# Reshaping an antibody against a CdiA-CT RNase A protein

The starting design is an antibody Fv that sits across a helical stretch of its target and a neighbouring loop. The target is a bacterial CdiA-CT RNase A domain-containing protein, and the sequence here may be just one domain of it.

Target: MTAPSVRARADRAATYPDRETEQWATRQVVTLNEQVIHRWLAQSTRRRLVVEATWPSRPEPVGTVLTFGMMLTGQPPVPVRGARVVLLRDPPGDAGPYGFTVHASFPVHL

Starting design: VH: QVQLVQSGAEVKKPGASVKVSCKASGYTVANRLIHWVRQAPGQGLEWMGYINLKNGDAKYNEKFKGKATMTSDTSASTAYMELSSLRSDDTAVYYCARARLLRRLFAYWGQGTTVTVSS VL: DIVMTQSPSTLSASVGDRVTITCKASQSIYLNLAWYQQKPGKAPKLLISDSTTLESGVPSRFSGSGSGTEFTLTISSLQPDDFATYFCQQDRRTPLTFGQGTKLEIK

Numbering runs sequentially along each chain, with no antibody scheme applied. In CDR-H3, heavy-chain L101 and L102 rest against target V30, Y98 and F100. CDR-H1 and CDR-H2 meet the target loop from D94 to P97, while the light chain lies along target E20, Q23, W24 and R27.

Each step mutates the best design so far, called the template. All structures are modelled, and any gain, loss or lack of change in binding is computed rather than measured.

## Step 1: Heavy-chain 30 and 52

The heavy-chain mutations are A to V at position 30 and N to Y at position 52. A30 grazes target L41 and P97 through G99, and N52 hydrogen-bonds to the backbone of target A95.

The variant ranks far lower than the template. Y52 bonds to the target backbone at A95 and G96 and leans on P97, but V30 finds no lasting partner, and heavy-chain Y27 leaves target Q35. These contacts do little to explain so large a drop.

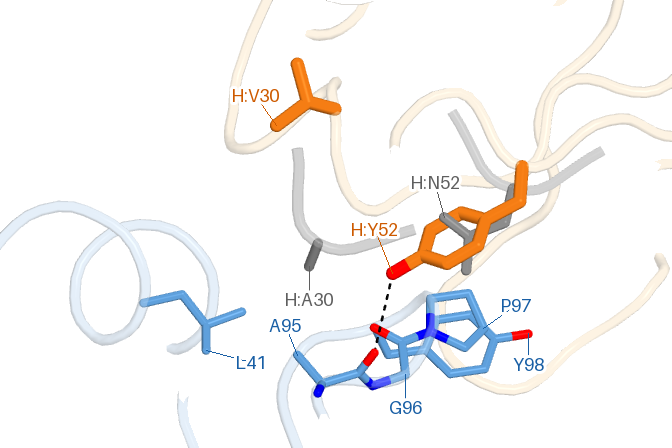
Heavy-chain N to Y at position 52 and A to V at position 30, with old side chains gray, new ones orange, and target L41 and A95 through Y98 blue. These views use one predicted model apiece and draw its polar contacts as dashes; the text follows the consensus of the predictions, so the two can differ.

## Step 2: Heavy-chain 52 and 108

The heavy chain takes N to Q at position 52 and Y to N at position 108. N52 bonds to target A95, while Y108 only brushes target E34.

This pair ranks lower. Q52 lies against target P97 without the backbone bond, and N108 has no stable contact. Glutamine's extra carbon may carry its amide out of bonding position.

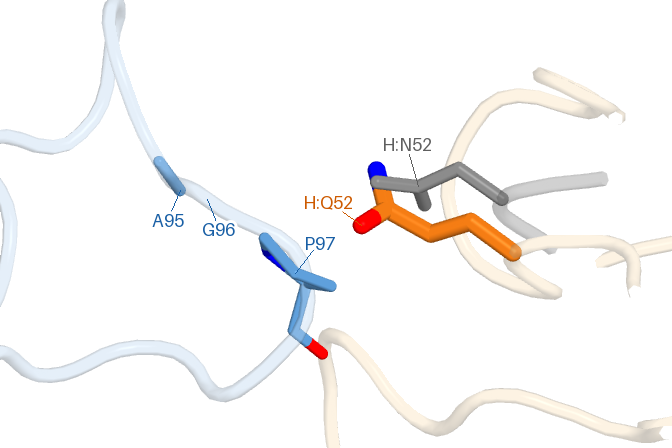
Heavy-chain N to Q at position 52, beside target A95, G96 and P97.

## Step 3: Light-chain 31 and 53

The light-chain mutations are L to H at position 31 and T to N at position 53. L31 touches target E20, and T53 hydrogen-bonds to target W24.

The ranking is about level, so the template stays. H31 lets go of the target, N53 bonds to target Q28, and light-chain R92 gains a salt bridge to target E20. Gains and losses may simply cancel.

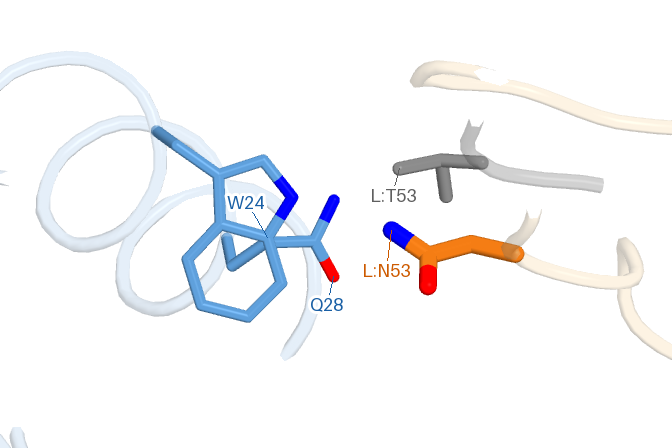
Light-chain T to N at position 53, with target W24 and Q28.

## Step 4: Heavy-chain 27 and light-chain 91

Heavy-chain Y to R at position 27 comes with light-chain D to I at position 91. Y27 rests on target Q35 and H38, and D91 just reaches target R27.

The result ranks lower. The new arginine bonds to target Q35 but sits near target R39, and I91 makes no lasting contact. Charge is a plausible cause, since the mutations add a positive group near one target arginine and remove a negative group near another.

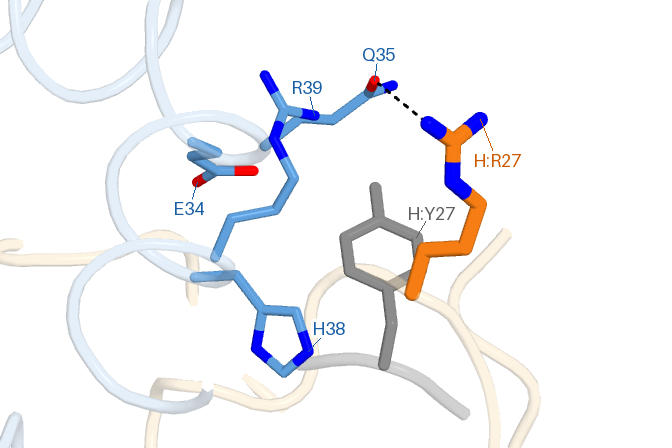
Heavy-chain Y to R at position 27, with target E34, Q35, H38 and R39.

## Step 5: Heavy-chain 102 and 103

Next come heavy-chain L to M at position 102 and R to E at position 103. L102 nestles among target V30, Y98, F100 and V102, its backbone bonding to R27 and Y98. R103 lies against target R27 and bonds to T31.

The design ranks much lower. M102 keeps the hydrophobic partners but loses the Y98 bond, E103 hardly reaches the target, and heavy-chain R100 loses its salt bridge to target E34. An acid near target R27 might look attractive, but no bridge forms, and the lost polar contacts probably matter.

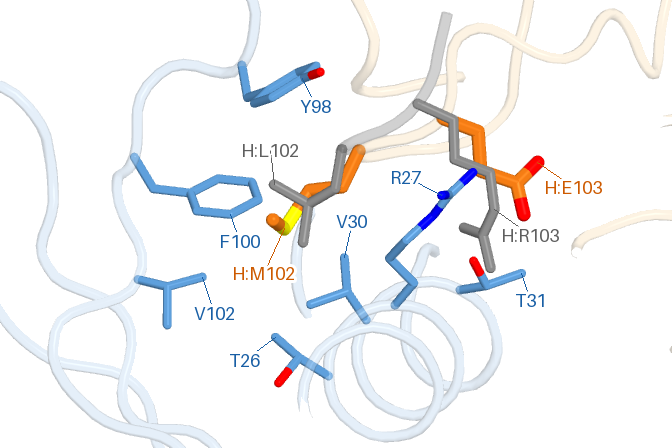
Heavy-chain L to M at position 102 and R to E at position 103, with target R27, V30, T31, Y98 and F100.

## Step 6: Heavy-chain 102 and 108

The heavy-chain mutations are L to I at position 102 and Y to F at position 108. L102 occupies the hydrophobic patch, and Y108 skims target E34.

These changes rank lower. I102 picks up target T26 but gives up V102 and the backbone bond to R27, while F108 has no steady partner. Branching next to the backbone may suit this patch less well than leucine's shape does.

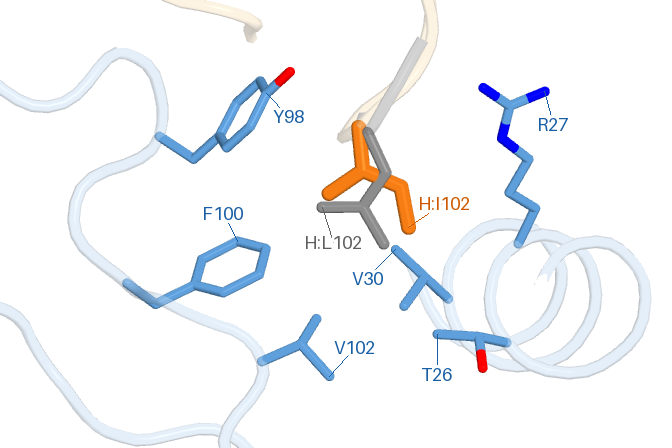
Heavy-chain L to I at position 102, among target T26, R27, V30, Y98, F100 and V102.

## Step 7: Heavy-chain 29 and 53

This step makes heavy-chain V to F at position 29 and L to T at position 53. Neither original residue consistently touches the target.

The variant ranks far lower, and its position on the target cannot be predicted reliably. An indirect effect on loop shape is possible, but there are no contacts to confirm it.

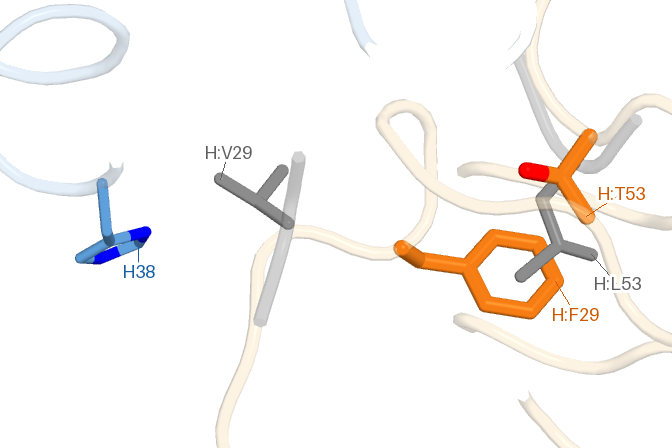
Heavy-chain V to F at position 29 and L to T at position 53, overlaid on the template's pose with target H38.

## Step 8: Heavy-chain 29 and 103

Heavy-chain V to F at position 29 now accompanies R to K at position 103. V29 has no regular target partner, and R103 bonds to target T31 while lying close to the like charge of R27.

This combination ranks higher and becomes the template. K103 keeps its contact with target R27 and its bond to T31 without the close approach of charges, so reduced repulsion is a likely contributor. F29 stays off the target. Its presence here casts suspicion on T53 in step 7.

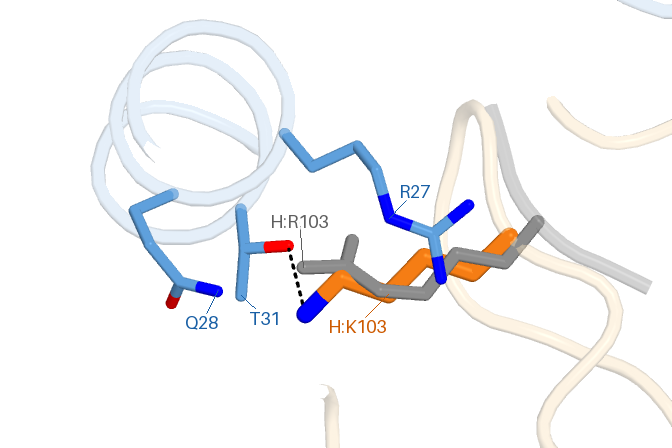
Heavy-chain R to K at position 103, with target R27, Q28 and T31.

## Step 9: Heavy-chain 100 and light-chain 91

The mutations are heavy-chain R to H at position 100 and light-chain D to W at position 91. In this template both residues form salt bridges, R100 with target E34 and D91 with target R27.

The pair ranks far lower. H100 hydrogen-bonds to target E34 and W91 lies against R27, but the bridges are gone. Heavy-chain L102 also loses its backbone bonds and its contact with target V102. Charge pairing may help seat the whole loop.

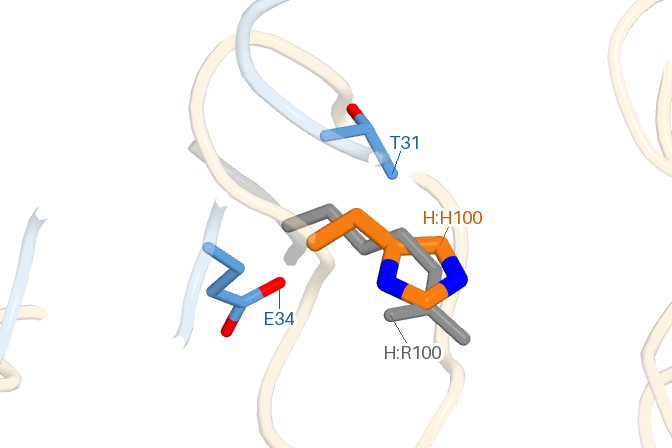
Heavy-chain R to H at position 100, with target T31 and E34.

## Step 10: Heavy-chain 55, 100 and 102

The heavy chain receives N to L at position 55, R to Y at position 100 and L to Y at position 102. N55 touches target A95, R100 pairs with target E34, and L102 sits in the hydrophobic patch.

Together they rank lower. L55 leaves the target, and Y100 rests on target T31 with no salt bridge. Y102 covers the patch but lacks leucine's backbone bonds. Aromatic bulk seems a poor substitute for those polar links.

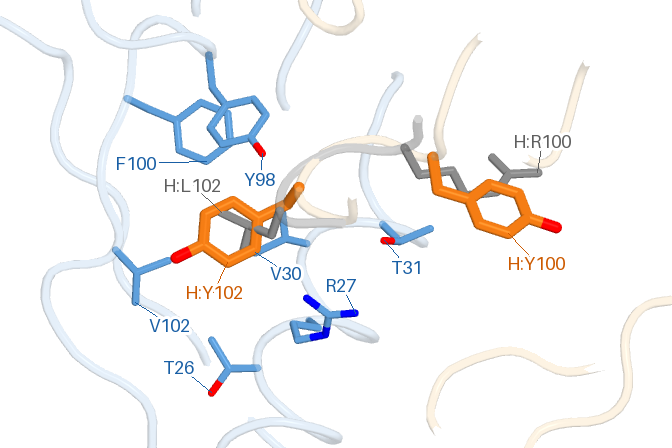
Heavy-chain L to Y at position 102 and R to Y at position 100, with target R27, V30, T31, Y98 and F100.

## Step 11: Heavy-chain 55, light-chain 30 and 53

Heavy-chain N to S at position 55 joins light-chain Y to G at position 30 and T to V at position 53. N55 touches target A95, Y30 lies on target E20, and T53 now only grazes target W24 and Q28.

The design ranks higher, and all three mutations carry forward. V53 settles against target W24, while S55 and G30 keep only faint contact. Heavy-chain K54 gains a bond to the backbone of target D94. A nonpolar valine against the tryptophan ring is a plausible benefit, though no variant isolates it.

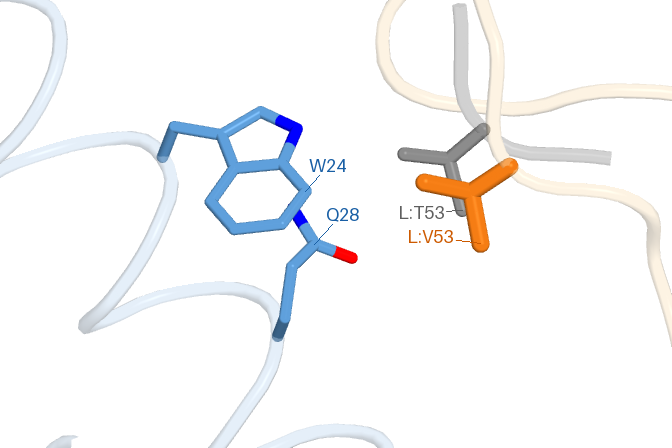
Light-chain T to V at position 53, with target W24 and Q28.

## Step 12: Heavy-chain 30 and light-chain 50

Here heavy-chain A to Y at position 30 is paired with light-chain D to N at position 50. A30 lightly touches target H38, L41, P97 and Y98. D50 forms a salt bridge with target R27 and bonds to Q28.

The outcome is a far lower rank. Y30 gains contact with target H38, L41 and A42, while N50 keeps the Q28 bond but loses the bridge. The missing charge may outweigh the added surface, or heavy-chain position 30 may need to stay small, which would also fit step 1.

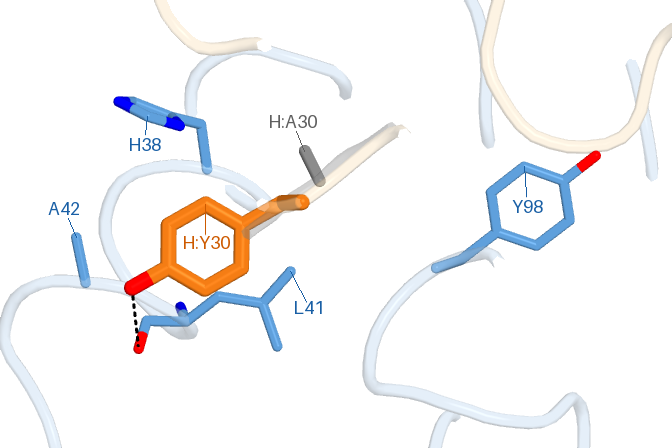
Heavy-chain A to Y at position 30, with target H38, L41, A42 and Y98.

## Step 13: Heavy-chain 100 and 103

The heavy-chain mutations are R to S at position 100 and K to R at position 103. R100 bridges to target E34, and K103 lies along target R27 while bonding to Q28 and T31.

This variant ranks much lower. S100 scarcely reaches target E34, and R103 loses lysine's hydrogen bonds and brings its charge close to target R27. Heavy-chain L102 sheds its backbone bonds too, suggesting a less well seated CDR-H3.

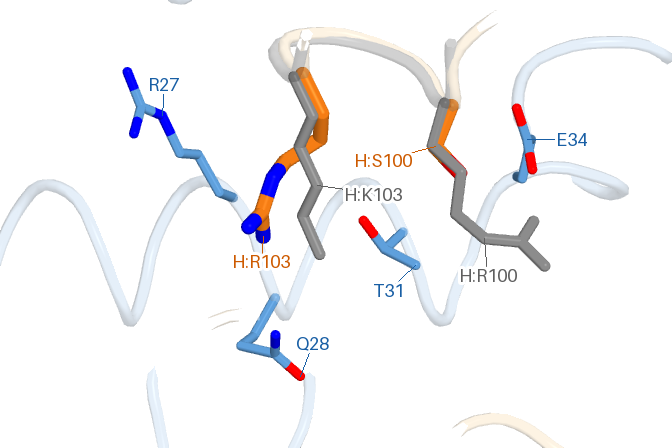
Heavy-chain K to R at position 103 and R to S at position 100, with target R27, Q28, T31 and E34.

## Step 14: Heavy-chain 32 and light-chain 50

Heavy-chain R to Y at position 32 comes with light-chain D to Y at position 50. R32 bonds to the target backbone at D94, G96 and P97, and D50 engages target R27 and Q28.

The design ranks far lower, with no dependable model of the complex. Replacing charged anchors with bulky rings on both sides of the interface may be too disruptive.

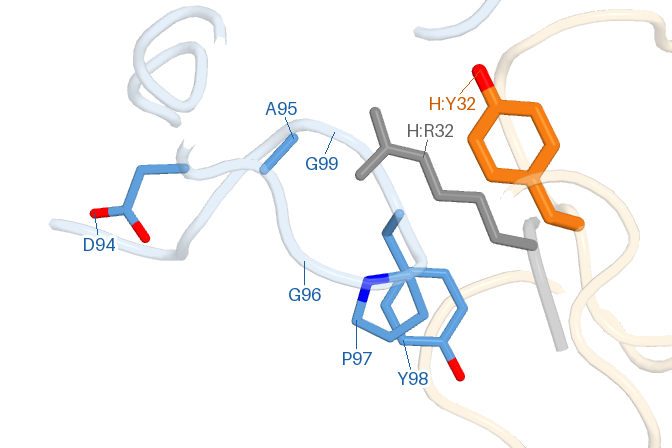
Heavy-chain R to Y at position 32, beside target D94 through G99.

## Step 15: Heavy-chain 34 and 53, light-chain 55

The heavy chain takes I to M at position 34 and L to T at position 53, and the light chain takes E to Q at position 55. None of the old residues has a persistent target contact.

The trio ranks far lower. The replacements also stay off the target, yet heavy-chain L102 loses its bond to target Y98 and its contact with V102, and heavy-chain K103 loses its bond to target T31. The effect appears indirect. As in step 7, heavy-chain T53 is a suspect.

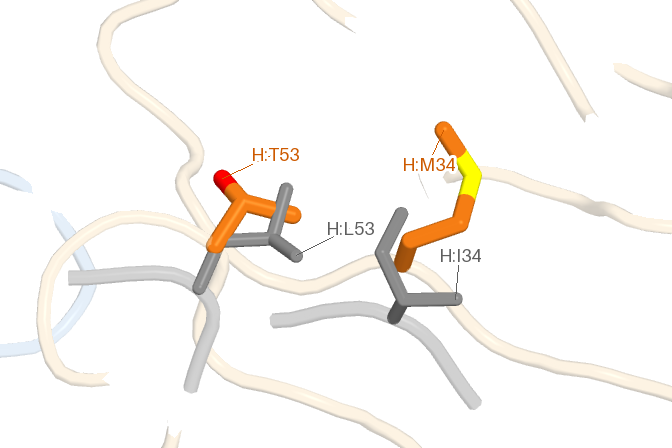
Heavy-chain I to M at position 34 and L to T at position 53, with no target residue near enough to draw.

## Step 16: Heavy-chain 32 and 103

The heavy-chain mutations are R to K at position 32 and K to R at position 103. R32 holds the target loop's backbone, and K103 bonds to target Q28 and T31.

The swap ranks far lower despite preserving charge. K32 keeps target P97 but loses D94 and G96, and R103 again crowds the charge of target R27. Heavy-chain L102 loosens as in step 13. Arginine's broad hydrogen-bonding head probably suits the loop, while lysine's compact tip fits better beside the helix.

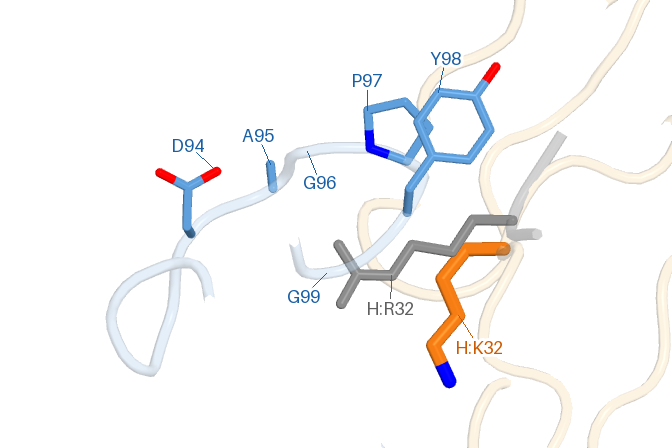
Heavy-chain R to K at position 32, with target D94 through G99.

## Step 17: Heavy-chain 27 and 32, light-chain 91

Heavy-chain Y to L at position 27 and R to K at position 32 accompany light-chain D to K at position 91. Y27 rests on target H38, R32 bonds to the target loop, and D91 pairs with target R27.

The result ranks much lower, and its placement is too uncertain to read contacts from. Putting a positive charge near target R27 could compound the weaker loop contact seen with K32 before.

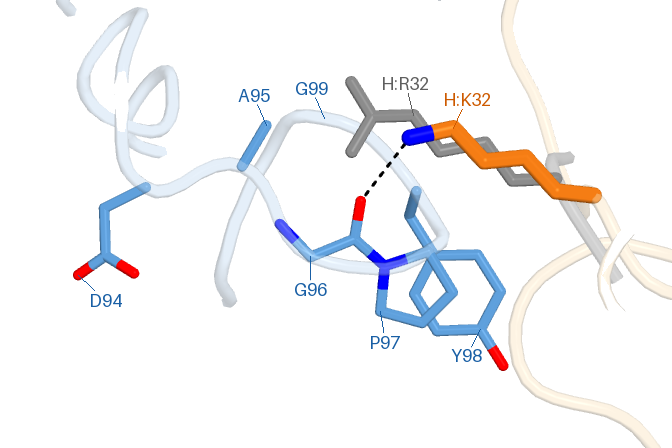
Heavy-chain R to K at position 32, alongside the target loop from D94 to G99.

## Step 18: Light-chain 31 and 55

The light-chain mutations are L to Y at position 31 and E to Q at position 55. In this template L31 touches target W24, while E55 has no regular partner.

The variant ranks higher and becomes the template. Y31 spans target E20 and W24, and Q55 stays off the target. CDR-H3 gains packing against target R27 and T31, although some heavy-chain hydrogen bonds disappear. Tyrosine's broader surface is the more visible explanation, but Q55 could contribute indirectly.

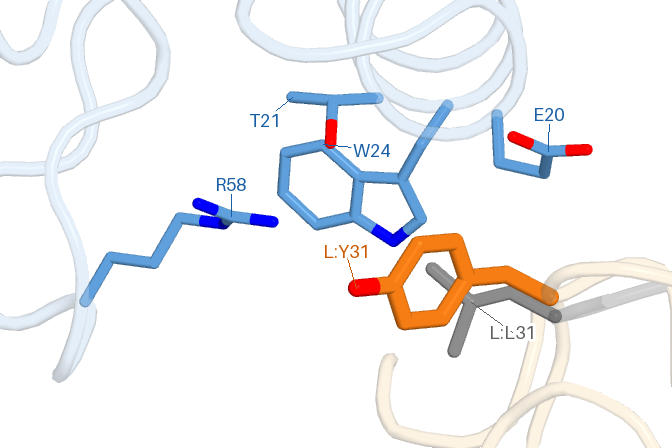
Light-chain L to Y at position 31, with target E20, T21, W24 and R58.

## The best design and what the target wants

Best design overall: VH: QVQLVQSGAEVKKPGASVKVSCKASGYTFANRLIHWVRQAPGQGLEWMGYINLKSGDAKYNEKFKGKATMTSDTSASTAYMELSSLRSDDTAVYYCARARLLKRLFAYWGQGTTVTVSS VL: DIVMTQSPSTLSASVGDRVTITCKASQSIGYNLAWYQQKPGKAPKLLISDSTVLQSGVPSRFSGSGSGTEFTLTISSLQPDDFATYFCQQDRRTPLTFGQGTKLEIK

It carries heavy-chain F29, S55 and K103 and light-chain G30, Y31, V53 and Q55. It ranks far higher than the start, and its interface is predicted with confidence.

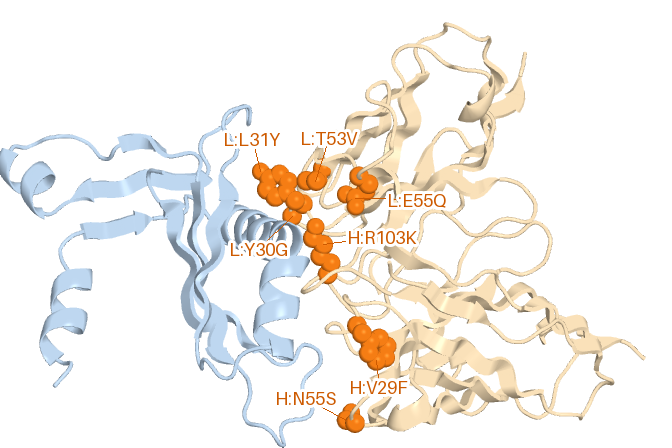
The final complex, with the target pale blue, the binder pale orange and side chains that differ from the start as orange spheres.

Because mutations came in groups, preferences at single positions are inferences. At the centre, the predictions favor leucine at heavy-chain 102 against target V30, Y98, F100 and V102. Its neighbour, heavy-chain L101, shares the patch and was never varied. Along the target loop they favor heavy-chain R32 and N52, whose side chains bond to exposed backbone, and near target H38 they favor the ring of heavy-chain Y27.

Around target R27, the predictions favor aspartates at light-chain 50 and 91, with lysine rather than arginine at heavy-chain 103. Arginine is preferred at heavy-chain 100 beside target E34, although the final model shows packing there instead of a salt bridge. Target W24 appears to welcome nonpolar and aromatic partners such as light-chain V53 and Y31.

The predictions argue against removing the acids near target R27, enlarging heavy-chain A30 or putting threonine at heavy-chain 53. Even conservative swaps at heavy-chain 32, 52 and 102 appear only in lower-ranked designs, so those positions seem to need a particular shape as well as the matching chemistry.